# Reading a nanobody interface on human myoferlin

The surface of human myoferlin that this nanobody covers is built from short stretches of strand and their neighboring loops. It mixes aromatic and aliphatic side chains with polar groups and exposed backbone.

Target sequence: IDPFTADAGHTEFTDEVYQNESRYPGGDWKPAEDTYTDANGDKAASPSELTCPPGWEWEDDAWSYDINRAVDEKGWEYGITIPPDHKPKSWVAAEKMYHTHRRRRLVRKRKKDLTQTASSTAR

Starting nanobody: QVQLQESGGGLVQAGGSLRLSCTASGRTFSDFTMGWFRQAPGKDREFVAAILSNGSIIDNAGSVKGRFTISRDNAKNTVYLQMNSLKPEDTAVYYCAAIDERQRPPLPGWGYWGQGTQVTVSS

This is the structural model for those sequences.
Amino acid sequence: IDPFTADAGHTEFTDEVYQNESRYPGGDWKPAEDTYTDANGDKAASPSELTCPPGWEWEDDAWSYDINRAVDEKGWEYGITIPPDHKPKSWVAAEKMYHTHRRRRLVRKRKKDLTQTASSTAR
Amino acid sequence: QVQLQESGGGLVQAGGSLRLSCTASGRTFSDFTMGWFRQAPGKDREFVAAILSNGSIIDNAGSVKGRFTISRDNAKNTVYLQMNSLKPEDTAVYYCAAIDERQRPPLPGWGYWGQGTQVTVSS
Repeated sequence: IDPFTADAGHTEFTDEVYQNESRYPGGDWKPAEDTYTDANGDKAASPSELTCPPGWEWEDDAWSYDINRAVDEKGWEYGITIPPDHKPKSWVAAEKMYHTHRRRRLVRKRKKDLTQTASSTAR
Repeated sequence: QVQLQESGGGLVQAGGSLRLSCTASGRTFSDFTMGWFRQAPGKDREFVAAILSNGSIIDNAGSVKGRFTISRDNAKNTVYLQMNSLKPEDTAVYYCAAIDERQRPPLPGWGYWGQGTQVTVSS
């Protein structure tokens, strides 16, 4: 095991949240009841409610849509909701009229407060 | 609390026809979007066609275009899938599914599913 690797001391992190919408087939997209979720579809805080944890500061000025995935040009991926948990089992980038659920990934980077990493010299 | 039961599956020669039926029980059928999906062994469940409560039809233009026709009879609480010019590639379990159009967020999407009926197309 390489103790050189700082496994517990990551100096940057990318926060994520998914924005979810639902509809009847062929209908207009509306915010889902759990509008913001994690990747598993479990309820999460909205981007506006997420504050940087103590000891960290935002690196990015704002949340942005992650389009570097198999998603459409606005960042959406599409699926159908099926029992028992009514969550899509797979996602595709091409919208079809029968799709009832879509989500897109928002990301924002944060970094450790480097003012606390300034070297201290014993005196 | 809607129960869906498919019927009409079976063994058919390539080039032949079958008509699948799906009867809904429990609730007012006229408020549902009804649909058909299929799943071949080792493949993901595939959308085939849907018919909205207002009679609008959404079909899969790809593999089944021009060969399959969805229809409904609200007096009999039944949706049909007329399958013509059947090919061995149409061999699958066919599932009836429904969306209750009166439900508000969260939209469950395709929340009701039948047990499926086997269609086997021999060459």

Numbering runs sequentially along each chain and follows no antibody scheme. At the start, the binder's CDR3 loop lies against target R23, Y24, P25, E33, I80 and T81, while CDR2 reaches M97. Binder framework residues F37, F47 and W113 rest on target I80, Y98 and P83, respectively.

All structures and outcomes here are computed rather than measured. Each mutant is compared with the parent sequence, meaning the best design so far. Mutations always refer to the binder.

## L52Y/I99L/L107E/G111Y

In CDR2, L52 has no steady contact. In CDR3, I99 packs on target Y24 and P25, L107 packs on R23 and Y24, and G111 grazes H86. Swapping in these mutations is predicted to make a stronger binder, and the mutant becomes the parent sequence.

Y52 now rests on target P25 and hydrogen-bonds to its backbone, L99 keeps the isoleucine's contacts, and Y111 packs on T81. E107 hydrogen-bonds to target S22 and the E33 backbone and lies against A32 and E33, despite sharing the latter's negative charge. Added polar bonds and aromatic surface plausibly help, but no single mutation can take the credit.

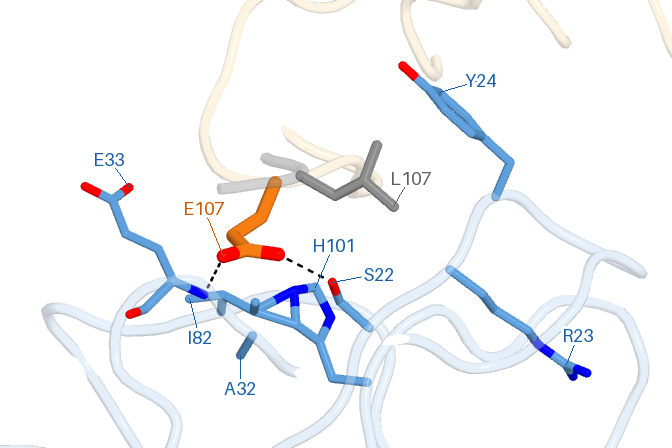
L107E beside target S22, A32 and E33, with the old side chain gray, the new one orange and target residues blue. Throughout, dashed lines are the polar contacts of just the one model drawn; the text counts only contacts that most of the models share.

## Y111N

Binder Y111 packs on target T81. The predicted effect of Y111N on binding is unfavorable. The mutant has no reliable pose, so its contacts cannot be read. Asparagine is small and polar, and probably cannot replace the ring's packing surface.

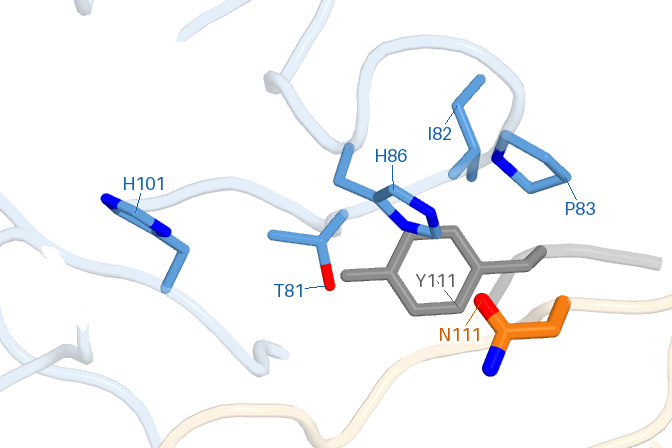
Y111N near target T81, P83 and H86.

## Y52G/I58P/L99I/Y111K

Binder Y52 engages target P25, I58 touches M97, L99 covers Y24 and P25, and Y111 meets T81. Engineered into the parent sequence, these mutations greatly loosen predicted binding. No dependable pose emerges. Losing both rings and forcing a proline into CDR2 could each contribute.

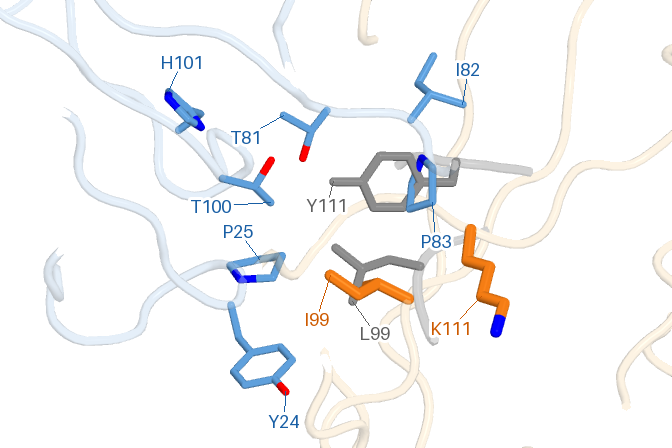
L99I and Y111K with target Y24, P25 and T81.

## P108L/G109L

In CDR3, P108 packs on target R23 and Y24, while G109 only brushes I80 and T100. Swapping in two leucines is expected to leave a much weaker binder. Its placement is uncertain. Proline restricts the backbone and glycine permits unusual turns, so replacing both may disrupt the loop's shape.

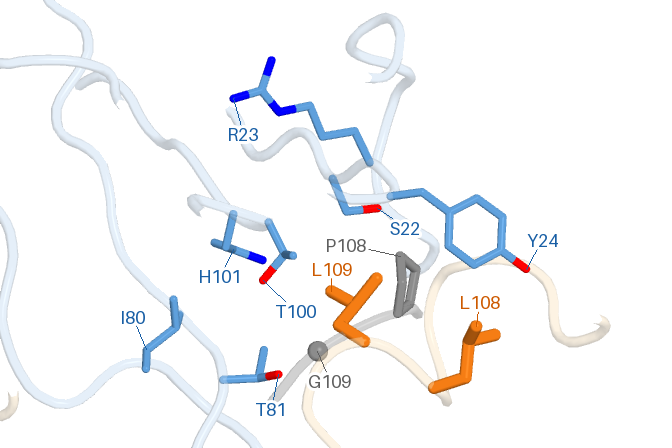
P108L and G109L among target R23, Y24, I80 and T100.

## G109V

Here only binder G109, lightly touching target I80 and T100, changes. The prediction for G109V is strongly unfavorable, and no trustworthy pose results. Valine branches close to the backbone and may be too bulky or restrictive here. A residue with little contact can still matter greatly.

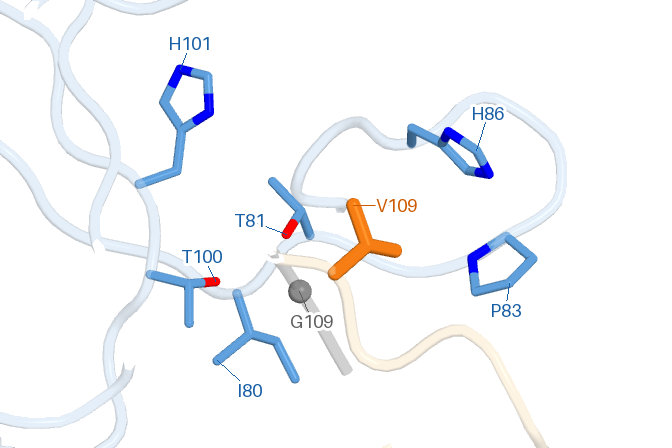
G109V beside target I80, T81 and T100.

## D100F/W110V

Binder D100 skims target Y24. W110 packs on I80, forms a backbone-to-backbone hydrogen bond with it, and also bonds to the Y98 backbone. In the parent sequence, this pair sharply weakens predicted binding. The pose is unresolved. Valine lacks tryptophan's broad ring and side-chain hydrogen-bond donor, a likely cost, though D100F may share the blame.

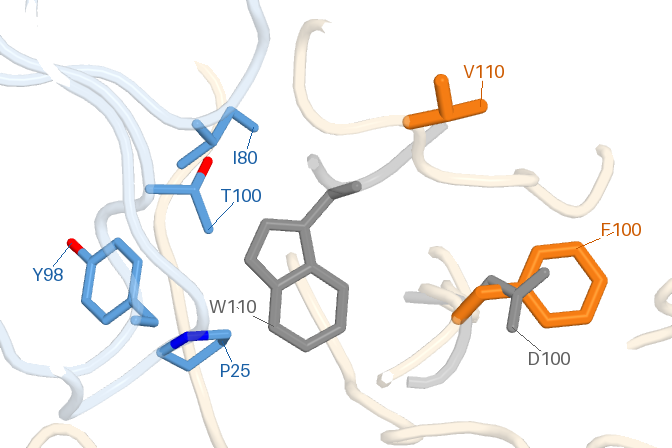
W110V and D100F, laid onto the parent's pose, with target P25, I80 and Y98.

## G109R

Arginine replaces the CDR3 glycine lying next to target I80 and T100. The swap is predicted to leave a weaker binder, without a settled pose. The penalty is smaller than valine's, perhaps because arginine is flexible and unbranched near the backbone.

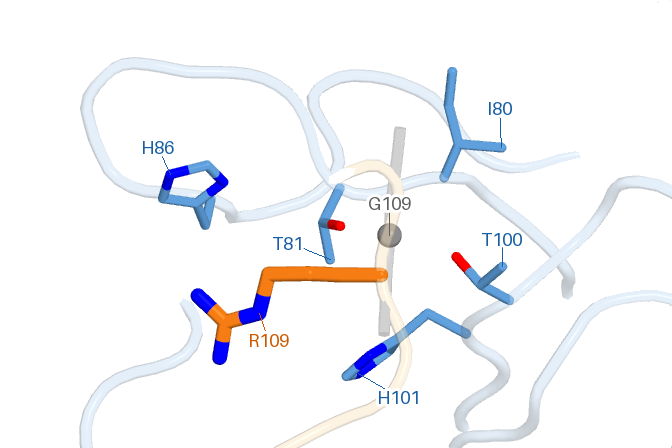
G109R near target I80, H86 and T100.

## L99F/G109D

Binder L99 packs on target Y24 and P25, and G109 grazes I80 and T100. The computed effect of this pair is highly unfavorable, with no credible docking arrangement. The earlier glycine substitutions make G109D a suspect, so we learn little about phenylalanine at 99.

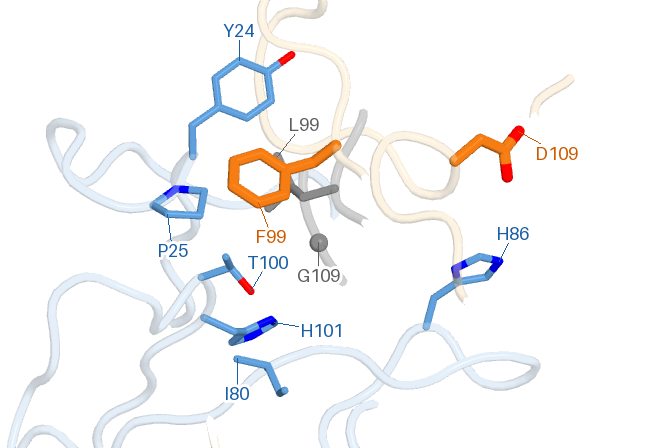
L99F and G109D with target Y24, P25, I80 and T100.

## G109L

Leucine now replaces G109, beside target I80 and T100, with binder P108 intact. Engineered into the parent sequence, G109L greatly loosens predicted binding and yields no reliable pose. This mutation is enough to account for the P108L/G109L result, which therefore says little about the proline.

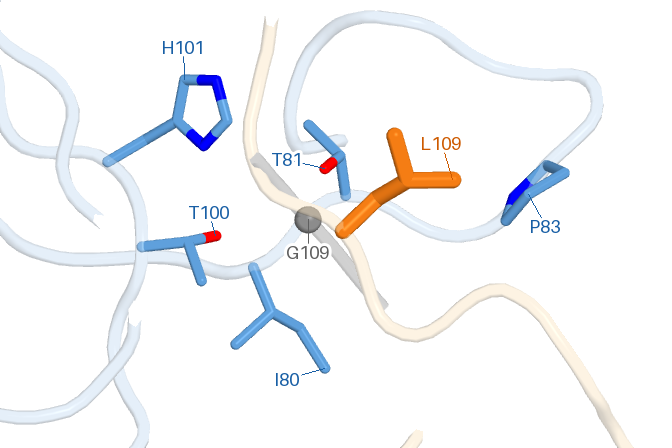
G109L beside target I80, T81 and T100.

## Y52S/D100S/G109S/Y111L

Binder Y52 holds target P25 and Y111 packs on T81, while D100 skims Y24 and G109 skims I80 and T100. Swapping in this set is expected to give a weaker binder.

The pose shifts, and the new residues make only glancing contacts. Binder I57 picks up target M97, and D59 picks up K96 and Y98, but I58 leaves M97, and L99 and Q103 release Y24. The new packing apparently does not repay the losses.

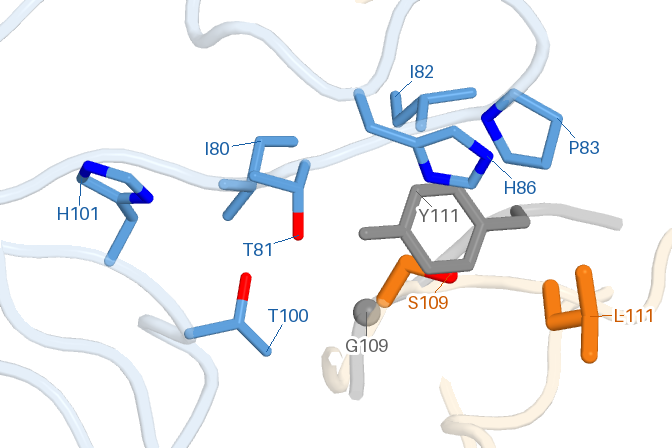
G109S and Y111L near target T81, I82, P83 and H86.

## Y52F/I58P/E107F/W110I

Binder Y52 bonds to the target P25 backbone, I58 touches M97, E107 bonds to S22 and the E33 backbone, and W110 engages I80 and Y98. The predicted effect is strongly unfavorable, and the mutant cannot be placed with confidence. None of the new side chains offers conventional hydrogen bonds, suggesting that hydrophobicity alone is insufficient, although the proline may also distort CDR2.

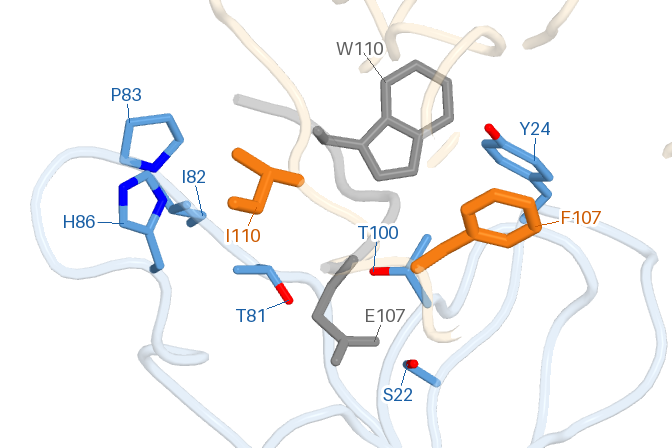
E107F and W110I with target S22, Y24, T81 and T100.

## G109N

Asparagine takes the place of G109, with its faint contacts to target I80 and T100. In the parent sequence, G109N loosens predicted binding.

N109 packs on target T81 and binder W110 gains a backbone hydrogen bond there, but E107 loses its bond to S22. Asparagine tolerates glycine-like turns better than most residues, which may explain why a pose survives. Even so, every side chain tried here appears to cost something.

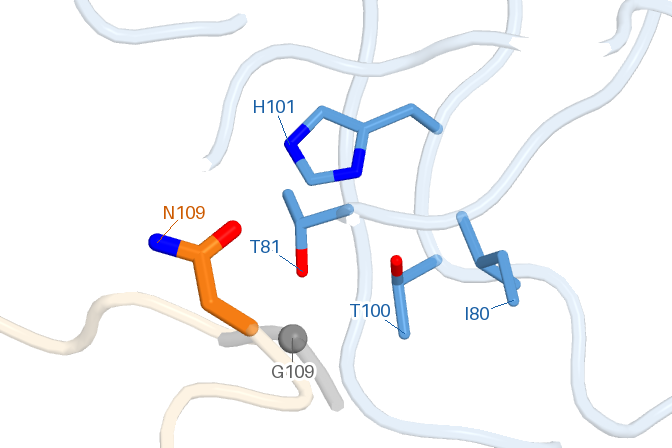
G109N beside target I80, T81 and T100.

## R102M/Q103I/P108Y/Y111L

In CDR3, R102 grazes target Y24, Q103 makes a backbone hydrogen bond to it, P108 packs on R23 and Y24, and Y111 meets T81. Swapping in these mutations is predicted to leave an about equally good binder, and the parent stays.

M102 and I103 make no steady contact, Y108 covers target S22, R23 and Y24, and L111 packs on T81 and H86. Binder D44 gains a hydrogen bond to target S90 and W110 one to T81, while E107 loses its bonds to S22 and E33 and its packing on A32. Gains and losses seem to cancel.

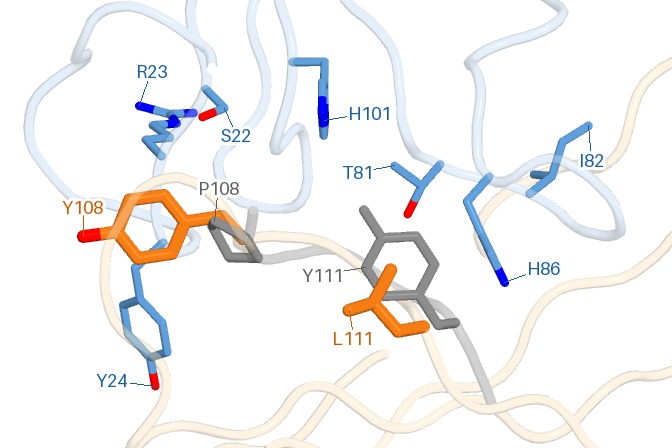
P108Y and Y111L with target S22, R23, Y24, T81 and H86.

## I57T/I58T

In CDR2, I57 has no steady contact and I58 packs on target M97. The predicted effect of the two threonines is favorable, and this mutant becomes the parent sequence.

T57 takes over the M97 contact from position 58. Binder E107 gains a hydrogen bond to target H101 and W110 a backbone bond to T81, while Y52 loses its bond to P25 and L99 its packing on Y24. Threonine keeps isoleucine's branching but is smaller and more polar, which may let the interface settle differently.

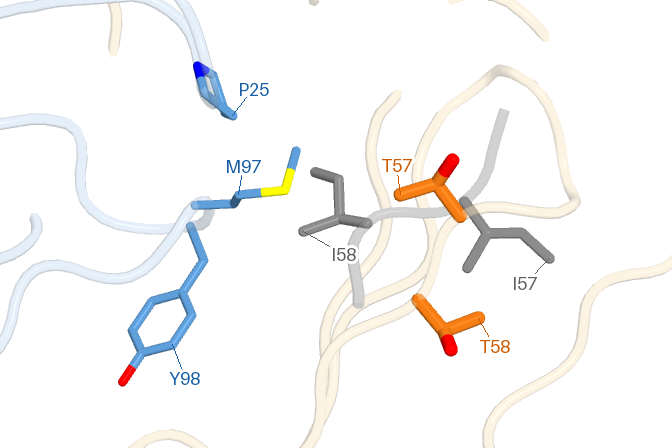
I57T and I58T near target P25, M97 and Y98.

## S56G

Binder S56, in CDR2, makes no steady contact with the target. Engineered into the parent sequence, S56G tightens predicted binding and is carried forward. G56 has no steady contact either, so contacts do not explain the gain. Glycine may simply ease the CDR2 turn.

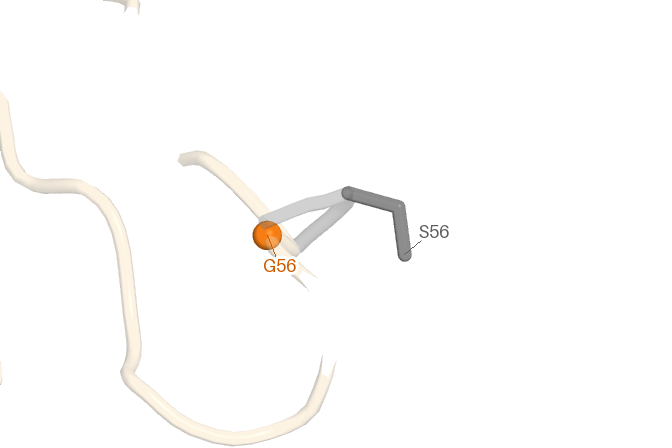
S56G, with no target residue close enough to be drawn.

## Y52M/L99I/E101I/R104K

In the current parent, Y52 packs on target P25 and M97 and hydrogen-bonds to the Y98 backbone. L99 lies on Y24 and P25, E101 grazes both, and R104 grazes Y24. Swapping in this set is expected to leave a far weaker binder.

M52 and I99 preserve the packing, and I101 and K104 brush Y24. The clearest loss is the tyrosine's hydrogen bond, though the other mutations may contribute.

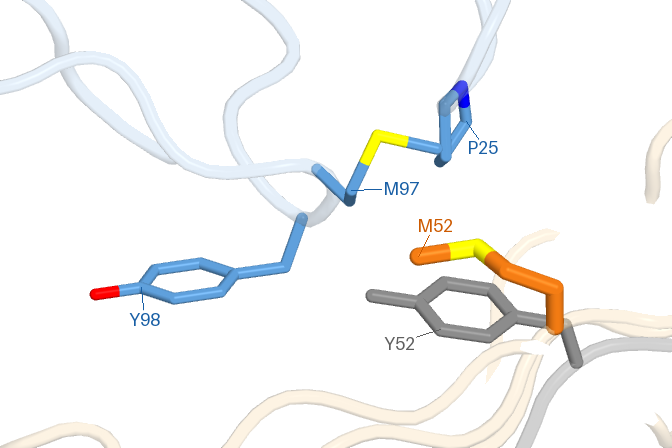
Y52M with target P25, M97 and Y98.

## E101I/E107H

Binder E101 skims target Y24 and P25. E107 hydrogen-bonds to S22, H101 and the E33 backbone, and packs on A32. The computed effect of this pair is strongly unfavorable.

The pose shifts, leaving I101 grazing target P25 and H107 against H86. Binder D44, A50 and D59 find target K89, Y98 and K96, respectively, but Y52 leaves P25, and W110 and Y111 release T81. Losing the carboxylate at 107 plausibly frees the loop, although E101I is not separated from it.

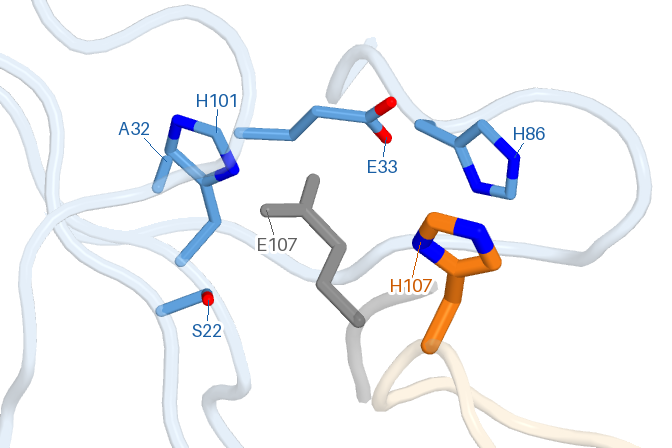
E107H among target S22, A32, E33, H86 and H101.

## Y52N/E101P

Binder Y52 spans target P25, M97 and the Y98 backbone, while E101 lightly touches Y24 and P25. In the parent sequence, these mutations greatly loosen predicted binding.

N52 only grazes M97, and P101 only grazes Y24. Asparagine is probably too short to stand in for tyrosine, and proline may strain CDR3.

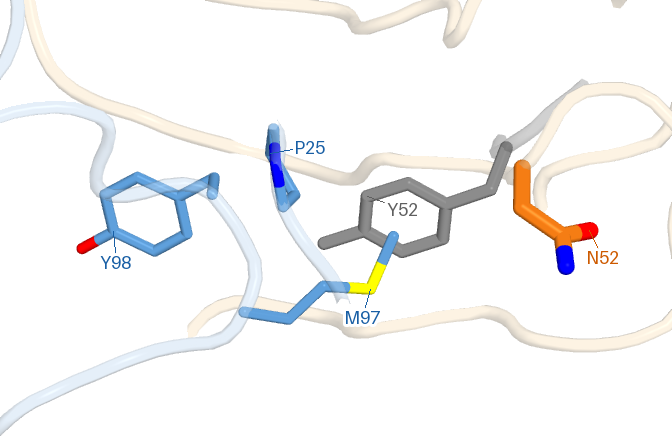
Y52N near target P25, M97 and Y98.

## What this target wants from a binder

The best design carries L52Y/S56G/I57T/I58T/I99L/L107E/G111Y. It is predicted to bind far better than the starting nanobody, with moderate confidence in its modelled interface.

Final nanobody: QVQLQESGGGLVQAGGSLRLSCTASGRTFSDFTMGWFRQAPGKDREFVAAIYSNGGTTDNAGSVKGRFTISRDNAKNTVYLQMNSLKPEDTAVYYCAALDERQRPPEPGWYYWGQGTQVTVSS

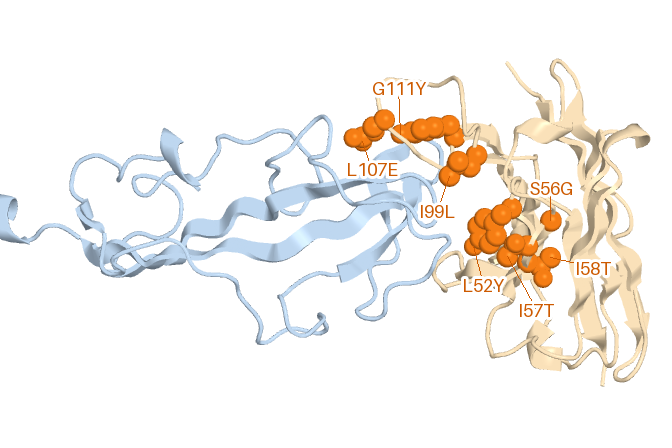
The final complex, with the target pale blue, the binder pale orange and side chains that differ from the start as orange spheres.

The predictions favor broad, mostly aromatic packing on the target's I80–P83 stretch, supplied by binder F37, W110, Y111 and W113, with F47 on target Y98. At 111, leucine appears tolerable in one combination, whereas asparagine is disfavored. Binder L99 and P108 provide nonpolar cover for target R23–P25, and P106 rests on E33.

They also favor side chains that both pack and hydrogen-bond. Binder Y52 and W110 reach the target Y98 backbone, and E107 links target S22, H101 and the E33 backbone. These residues changed only alongside others, so their individual importance is inferred.

The clearest single-residue preferences are for glycine at binder positions 109 and 56, even though neither makes substantial contact. Threonines at 57 and 58 are favored as a pair. Above all, the predictions argue against adding a side chain at 109, and more tentatively against giving up the ring or hydrogen-bonding groups of Y52, E107 and W110.